Researcher: The target is WD repeat domain phosphoinositide-interacting protein 4 from Timema.

Target sequence: MKSPEAMASGRGVLNLRFNQDQGCFSCCMETGLRIYNVDPLVEKAHFGMELMGSVGYCEMLYRTNLLAIVAGGARPKFADNTVLVYDDISKKFVLEFTFSSFVKNVKLRRDKLVVVLSHQIHVFSFPSPCQRLFTVETRVNNLGLCEVSPIVSAERQLLVFPGHKLGSVQLVVSIN

Starting minibinder: MRMRQFTSDVRSTAKAKELAEKYIENKEEQYGPDPNIRIRFKAKLYDEDTDEEIDLDDESANGRRLRLELTAEIDE

A model of the two together, with the target as the first chain:
């Protein structure tokens, strides 16, 4: 059990991430995963060691029941080359994606799942049907740098990541 | 319905088949004792550079950069 002092000091926190509208954030911890509402500041959900283990990354999908997670930390329950999607209504892991290299980041939009590896980014349709749409080769991306444009235009989304030239940025336009 | 997918880069159709067999065995061992679980497997192989689907028996593809996608659909 994680002590209150560890929570207050940020000890045992592995990652913090706002959801897409900044109304919530996820707290990935050595002891699991917590979801917080921003205003008022309250804990919405807690997923402990038995279900999640140590969690390295979490990507919410707005305020929905779906959570994409990647294990991390000292006591992972899952391999760190795997993205899992948990459905908090059915209380089940409904999707699992395993790759031949480590997962460095995960992003969700209403119709896309983006998985960032060391040298590739995979984009899937999501949540159903769940099929690979395309894959981009990248240079080494150990920090998992990747952003997806907000839903401002229903017709276009941008995928942004480090380019092959050091210090450059590459953009891909995803047209529906 | 639940879905599991494994993706790997390979350089030959023989390696793709080896990984497919290993994946199938792993999932059957994981779920196989439960008579209420049905599993369907699909394997697809693609050329990494062209995104063209490659027949698992096409030996002319050997040496190319290939991507194997293995899917297990689990029905309880």
């Amino acid at each position: 059990m994680k002590s209150p002092e560890a929570m207050a000091s940020g000890r045992g926190v592995l990652n913090l991430r706002f959801n897409q509208d900044q109304g919530c954030f996820s707290c990935c911890m050595e002891t699991g995963l917590r979801i917080y509402n921003v205003d008022p500041l309250v804990e919405k959900a807690h997923f402990g060691m038995e279900l999640m283990g140590s969690v390295g990354y979490c990507e919410m999908l707005y305020r929905t029941n779906l959570l994409a997670i990647v294990a991390g930390g000292a006591r992972p329950k899952f391999a760190d080359n795997t993205v899992l999607v948990y459905d908090d209504i059915s209380k089940k892991f409904v999707l699992e994606f395993t790759f031949s290299s480590f997962v460095k980041n995960v992003k969700l939009r209403r119709d896309k799942l983006v998985v960032v590896l060391s040298h590739q980014i995979h984009v899937f349709s999501f949540p159903s049907p769940c099929q690979r749409l395309f894959t981009v080769e990248t240079r080494v991306n150990n920090l998992g740098l990747c952003e997806v444009s907000p839903i401002v235009s229903a017709e276009r989304q941008l995928l942004v990541f480090p380019g092959h030239k050091l210090g450059s940025v590459q953009l891909v336009v995803s047209i529906n | 319905m639940r879905m599991r997918q494994f993706t790997s880069d390979v350089r030959s159709t023989a390696k793709a088949k080896e990984l497919a067999e290993k994946y199938i065995e792993n999932k059957e061992e994981q779920y196989g004792p439960d008579p209420n679980i049905r599993i369907r497997f699909k394997a697809k192989l693609y050329d990494e550079d062209t995104d063209e689907e490659i027949d698992l028996d096409d030996e002319s593809a050997n040496g190319r950069r290939l991507r194997l996608e293995l899917t297990a659909e689990i029905d309880e």

Modeller: All structures and binding effects here are inferred by computation rather than observed.

Researcher: In the binder's first strand, R4 forms a salt bridge with target E96, while Q5 makes backbone hydrogen bonds to target E96 and T98 and rests against F97. Is the interaction likely to be reinforced by R4→I/Q5→F?

Modeller: No, likely undermined. No reliable bound structure emerges. Isoleucine cannot form the salt bridge and phenylalanine may crowd the site, but their effects can't be separated.

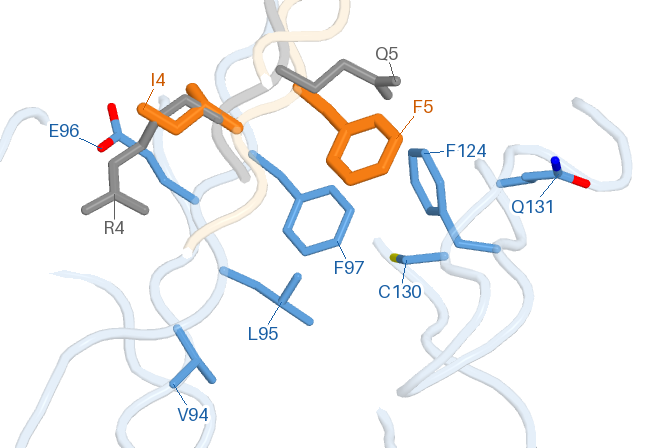
R4→I/Q5→F near target E96 and F97, with old side chains gray, new ones orange and target residues blue. Throughout, dashed lines are the polar contacts of just the one model drawn; only those that persist from model to model count as bonds in the text.

Researcher: Binder S8, further along that strand, only grazes target S100. Would binding be better or worse after Q5→V/S8→G?

Modeller: Much worse, the prediction says, and the binder's placement is uncertain. Glycine may loosen the strand, though valine could also contribute.

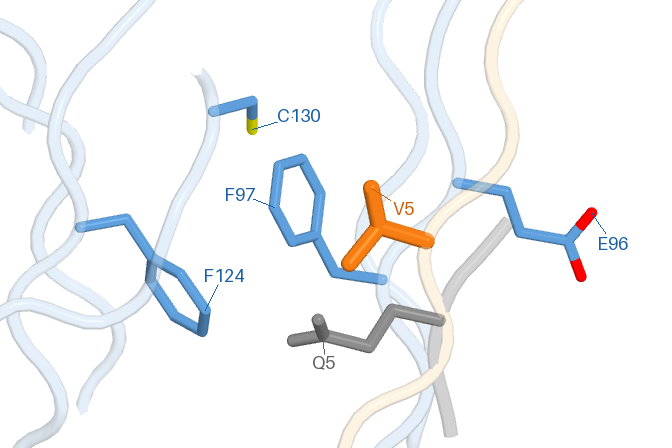
Q5→V near target E96, F97 and F124.

Researcher: Briefly: R4→H alone, at the salt bridge with target E96, and binding?

Modeller: It is predicted to impair it severely, leaving no dependable docking. Histidine is shorter and mostly neutral, so a lost charge pair is a plausible cost.

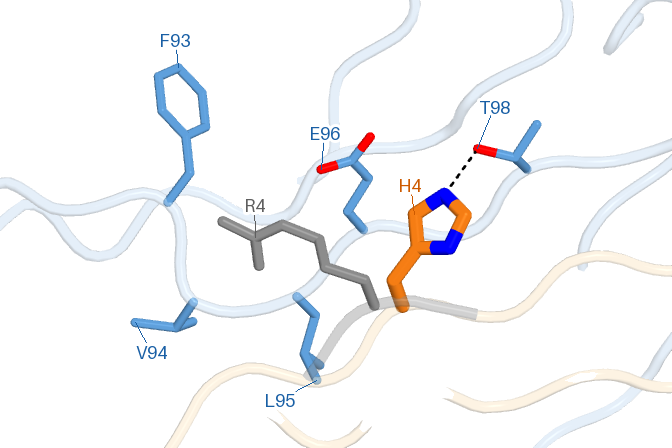
R4→H near target V94, E96 and T98.

Researcher: Binder E25 lies in the helix, without lasting target contact. Is the interaction likely to be reinforced by R4→H/E25→K?

Modeller: Yes, likely strongly reinforced, and this becomes the template. H4 lies against target E96 and hydrogen-bonds to it, so that salt bridge is dispensable here. E25→K is the only difference from the previous mutant, yet K25 makes no steady contact. An effect on helix stability or overall charge is possible, but the contacts don't explain the gain.

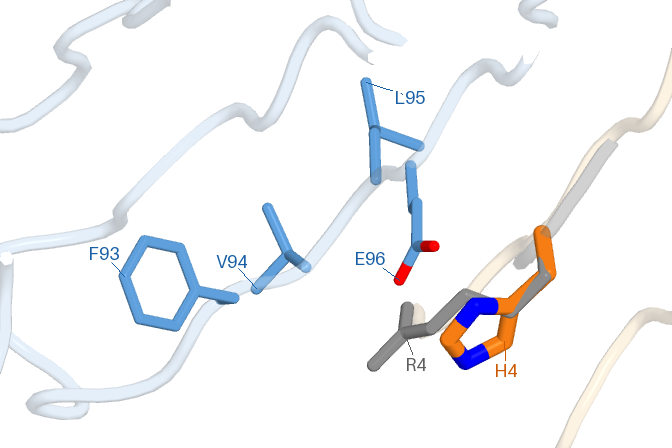
R4→H near target V94, L95 and E96.

Researcher: Binder D9 brushes target S100 and Q120. D51, in a loop, and E69, in the third strand, both form salt bridges with target R132. Better or worse after D9→Y/D51→A/E69→M?

Modeller: Far worse in the prediction, with no trustworthy complex. Depriving R132 of both acidic partners is a likely cause, although the bulky tyrosine may matter too.

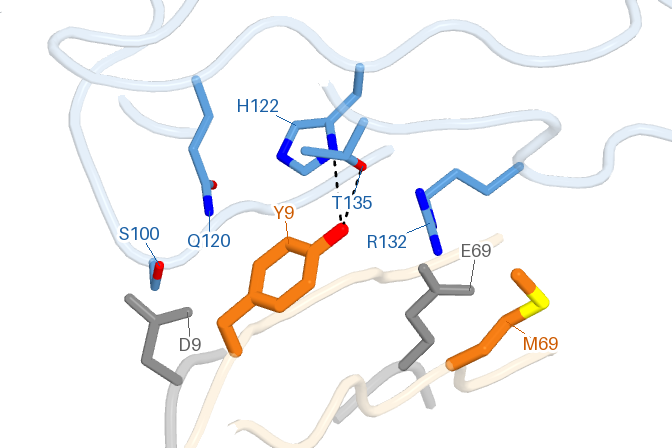
D9→Y/E69→M near target S100, Q120 and R132.

Researcher: Binder R2, just before the first strand, skims target V94, and H4 hydrogen-bonds to target E96. What does R2→Q/H4→M do to binding?

Modeller: It is expected to impair it greatly. Q2 gains packing and a backbone hydrogen bond with V94, and binder K27 pairs with E96, but binder R67 leaves target T135. M4 still touches E96 without the hydrogen bond, which suggests this acid prefers a polar partner, though Q2 confounds the comparison.

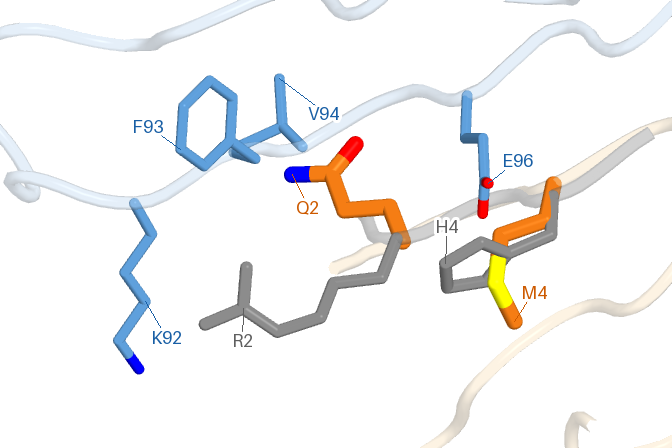
R2→Q/H4→M near target V94 and E96.

Researcher: Is the interaction likely to be reinforced by R2→L/D9→V/E69→S? That replaces the binder's light contacts at 2 and 9 and a salt bridge to target R132.

Modeller: No, likely badly undermined, with no settled binding position. Serine is short and uncharged, so losing the bridge may matter most, but the mutations aren't isolated.

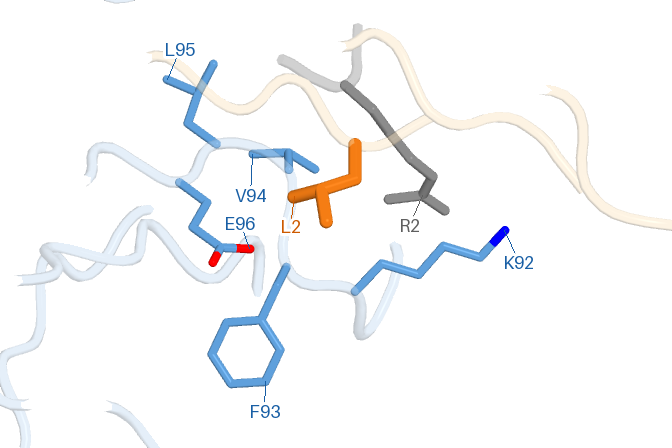
R2→L near target F93, V94 and L95.

Researcher: Binder F6, in the first strand, lies against target T98, and D9 is at the fringe near Q120. Better or worse after F6→L/D9→R?

Modeller: Much worse, apparently, as the model cannot place the binder with confidence. Leucine may cover T98 less well than a flat ring, and the charge reversal at 9 could also cost something.

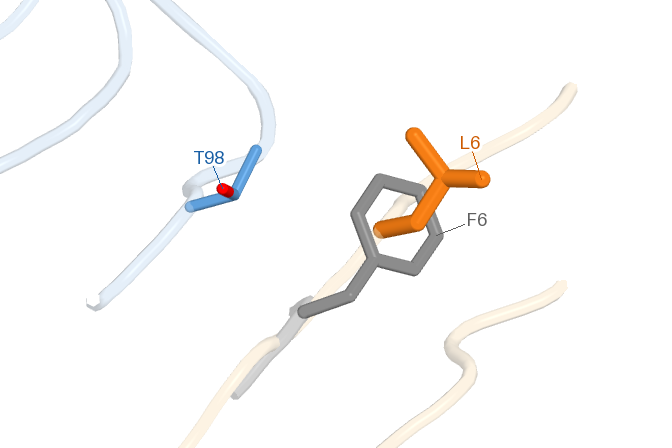
F6→L beside target T98.

Researcher: Briefly: F6→N/S8→E, at the binder's contacts with target T98 and S100, and binding?

Modeller: A large predicted impairment, without a credible bound structure. Asparagine gives up the ring's nonpolar surface, and both new residues may suit a strand less well.

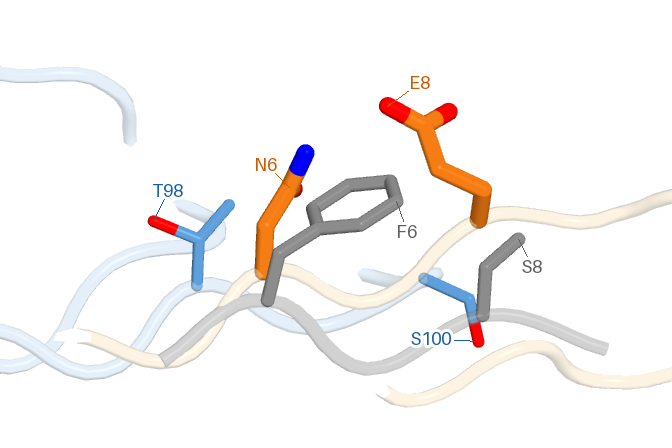
F6→N/S8→E near target T98 and S100.

Researcher: Binder E69 both leans on target R132 and pairs with its charge. Is the interaction likely to be reinforced by E69→D?

Modeller: No, likely greatly undermined, although D69 keeps both interactions. Binder D9 gains a hydrogen bond to target Q120 but nears the like-charged E137, and binder R67 settles against R132. Meanwhile binder M3 loses target F97, T7 loses its backbone bond to S100, and E48 loses Q120. Perhaps the shorter acid reaches R132 only by shifting the binder.

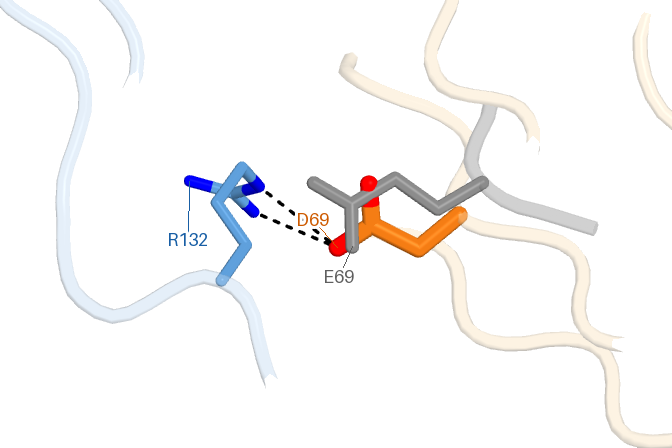
E69→D beside target R132.

Researcher: Binder R67, also in the third strand, touches target T135 and sits near the like charge of R132. Better or worse after R67→E?

Modeller: Far worse, as modelled, with the docking unresolved. Opposite charges look attractive, but another acid near binder E69 may overload this patch. Without reliable contacts, that is a guess.

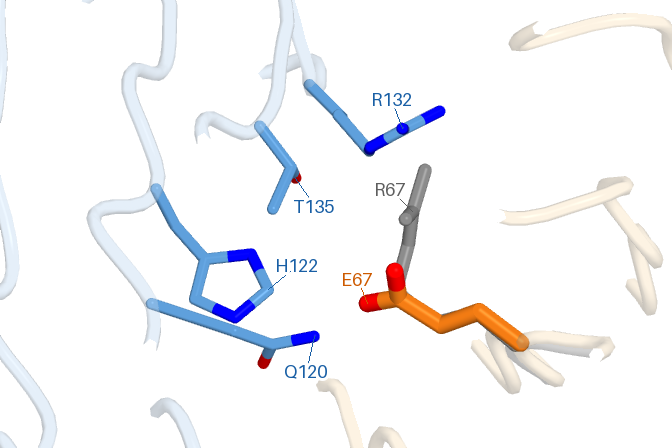
R67→E near target H122, R132 and T135.

Researcher: Binder M3 makes backbone bonds to target V94 and E96 and nestles among L95, F97 and C130. R2 skims V94, while loop residue E48 hydrogen-bonds to target Q120 near the acidic E137. What does R2→T/M3→R/E48→Q do to binding?

Modeller: It is computed to impair it heavily, and no convincing complex forms. Putting arginine's charge into a hydrophobic patch is the leading suspect, though it isn't tested alone.

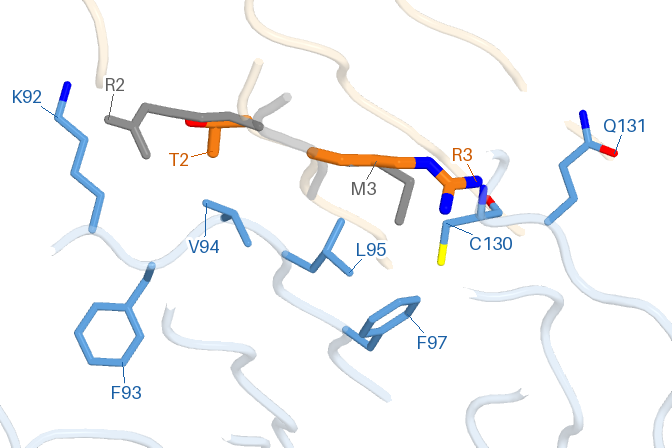
R2→T/M3→R overlaid on the template's pose, near target V94, L95, F97 and C130.

Researcher: Is the interaction likely to be reinforced by F6→K/E69→I, replacing the binder's ring on target T98 and its acid at R132?

Modeller: No, likely sharply undermined, and the binding position is uncertain. Aromatic packing and a salt bridge are removed together, so either could be responsible.

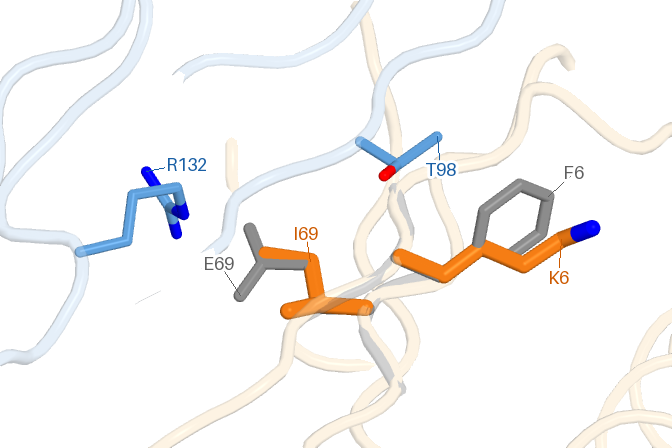
F6→K/E69→I overlaid on the template's pose, near target T98 and R132.

Researcher: Binder E48 has that hydrogen bond to target Q120 and E137 for a neighbour. Better or worse after E48→M alone?

Modeller: Better, by prediction, and it becomes the template. M48 touches both only lightly. Binder D9 takes over the bond to Q120, while binder E76 loses a salt bridge to target K92. Relief of repulsion from E137 probably explains the gain. The earlier E48→Q removed that charge too, but any benefit may have been masked by its companion mutations.

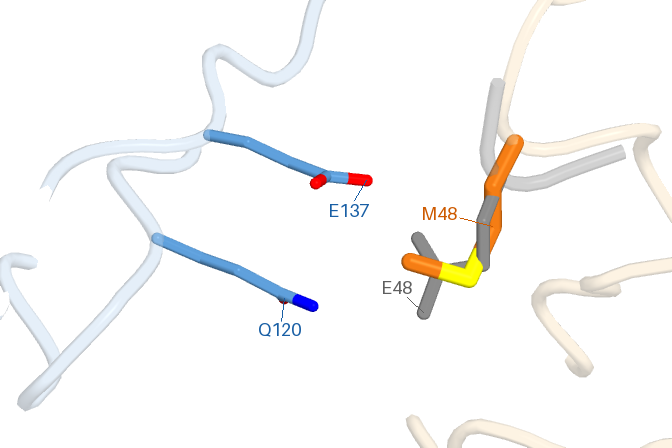
E48→M near target Q120 and E137.

Researcher: Briefly: F6→S/S8→H/E69→Y, at the binder positions meeting target T98, S100 and R132, and binding?

Modeller: It is predicted to impair it. Y69 hydrogen-bonds to target H122 and T135 and lies against H122, F124 and R132, while binder R67 pairs with E137. But the salt bridge at 69 is gone, S6 hardly reaches T98, H8 has no stable contact, and binder T7 and D9 lose their bonds to S100 and Q120. The new contacts seem not to cover those losses.

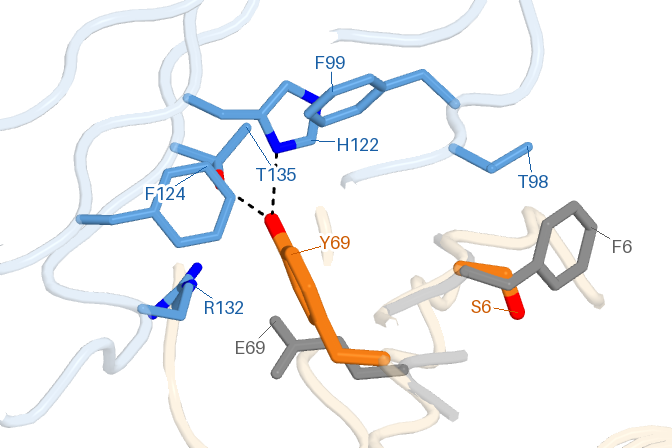
F6→S/E69→Y near target T98, H122, F124 and R132.

Researcher: In this template, binder Q5 holds target E96 and T98 through its backbone. Is the interaction likely to be reinforced by Q5→V alone?

Modeller: No, likely left about as is, so the template keeps Q5. Valine suits strands, preserves the backbone bonds and touches target F97. Binder M3 loses L95 and F97, while H4 switches its hydrogen bond from T98 to E96, perhaps an even trade. This casts suspicion on glycine in Q5→V/S8→G, although that mutant had a different template.

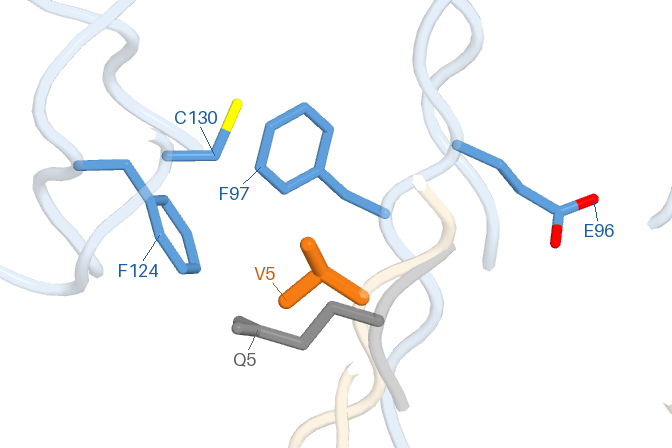
Q5→V near target E96, F97 and F124.

Researcher: Binder R67 now lies against target T135 and the like-charged R132. Y23 in the helix and D75 in the third strand make no persistent target contact. Better or worse after Y23→F/R67→L/D75→E?

Modeller: Better, the prediction says, and all three enter the template. L67 rests against target H122 and R132, while F23 and E75 remain out of steady contact. Binder Q5 reaches F124, S8 hydrogen-bonds to S100, and H4 trades T98 for E96. Leucine plausibly removes repulsion without adding an acid as R67→E did, but it can't be credited alone.

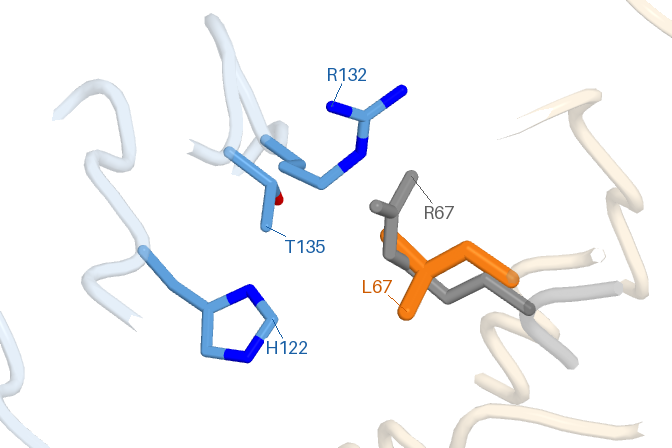
R67→L near target H122, R132 and T135.

Researcher: Binder F6 now covers target T98 and F99, helix residue K27 forms a salt bridge with E96, and Y46 in the second strand grazes R132. What does F6→W/K27→Y/Y46→E do to binding?

Modeller: It is expected to impair it severely, with no reliable complex. Tryptophan may be too large, tyrosine cannot keep the salt bridge, and E46 adds an acid near R132, where the binder already has acidic residues. Any of them could contribute.

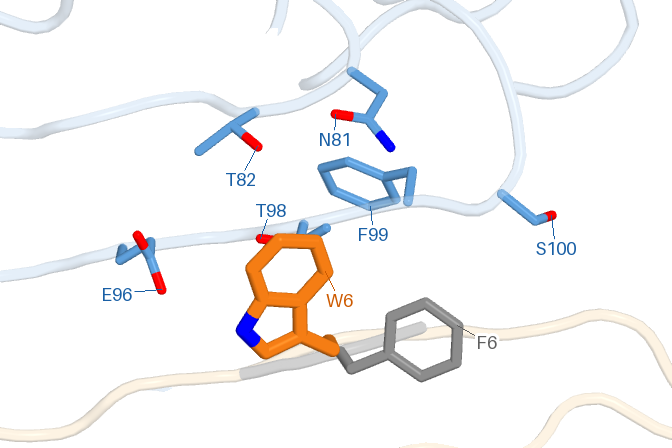
F6→W overlaid on the template's pose, near target T98, F99 and S100.

Researcher: Which design is best overall?

Modeller: The one carrying R4→H/Y23→F/E25→K/E48→M/R67→L/D75→E. It has a confidently modelled interface and is predicted to bind far better than the start.

Final sequence: MRMHQFTSDVRSTAKAKELAEKFIKNKEEQYGPDPNIRIRFKAKLYDMDTDEEIDLDDESANGRRLLLELTAEIEE

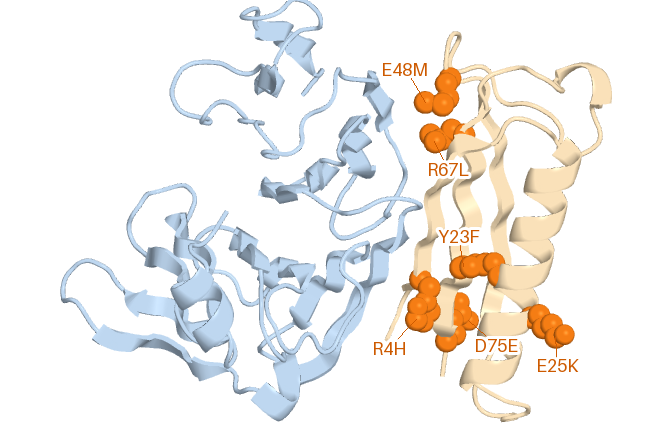
The final complex, with the target pale blue, the binder pale orange and side chains that differ from the start as orange spheres.

Researcher: What does this target want from a binder?

Modeller: The predictions favor a strand, binder residues 2 to 7, paired through its backbone with target V94, E96 and T98. Along it they favor hydrophobic M3 against L95, F97 and C130, a hydrogen-bonding residue at 4 for E96, and phenylalanine at 6 over T98 and F99, though 3 and 6 never change in isolation. Position 5 accepts glutamine or valine. Histidine at 4 is favored only alongside K25, whose role is unexplained.

Around that strand, they favor salt bridges from binder K27 to target E96, R65 to E137, and D51 and E69 to R132, with neutral, nonpolar residues at 48 and 67. They argue against an acid facing E137, a shortened acid at 69 or an extra one at 67 and, more tentatively, against charge at 3 or glycine in the pairing strand.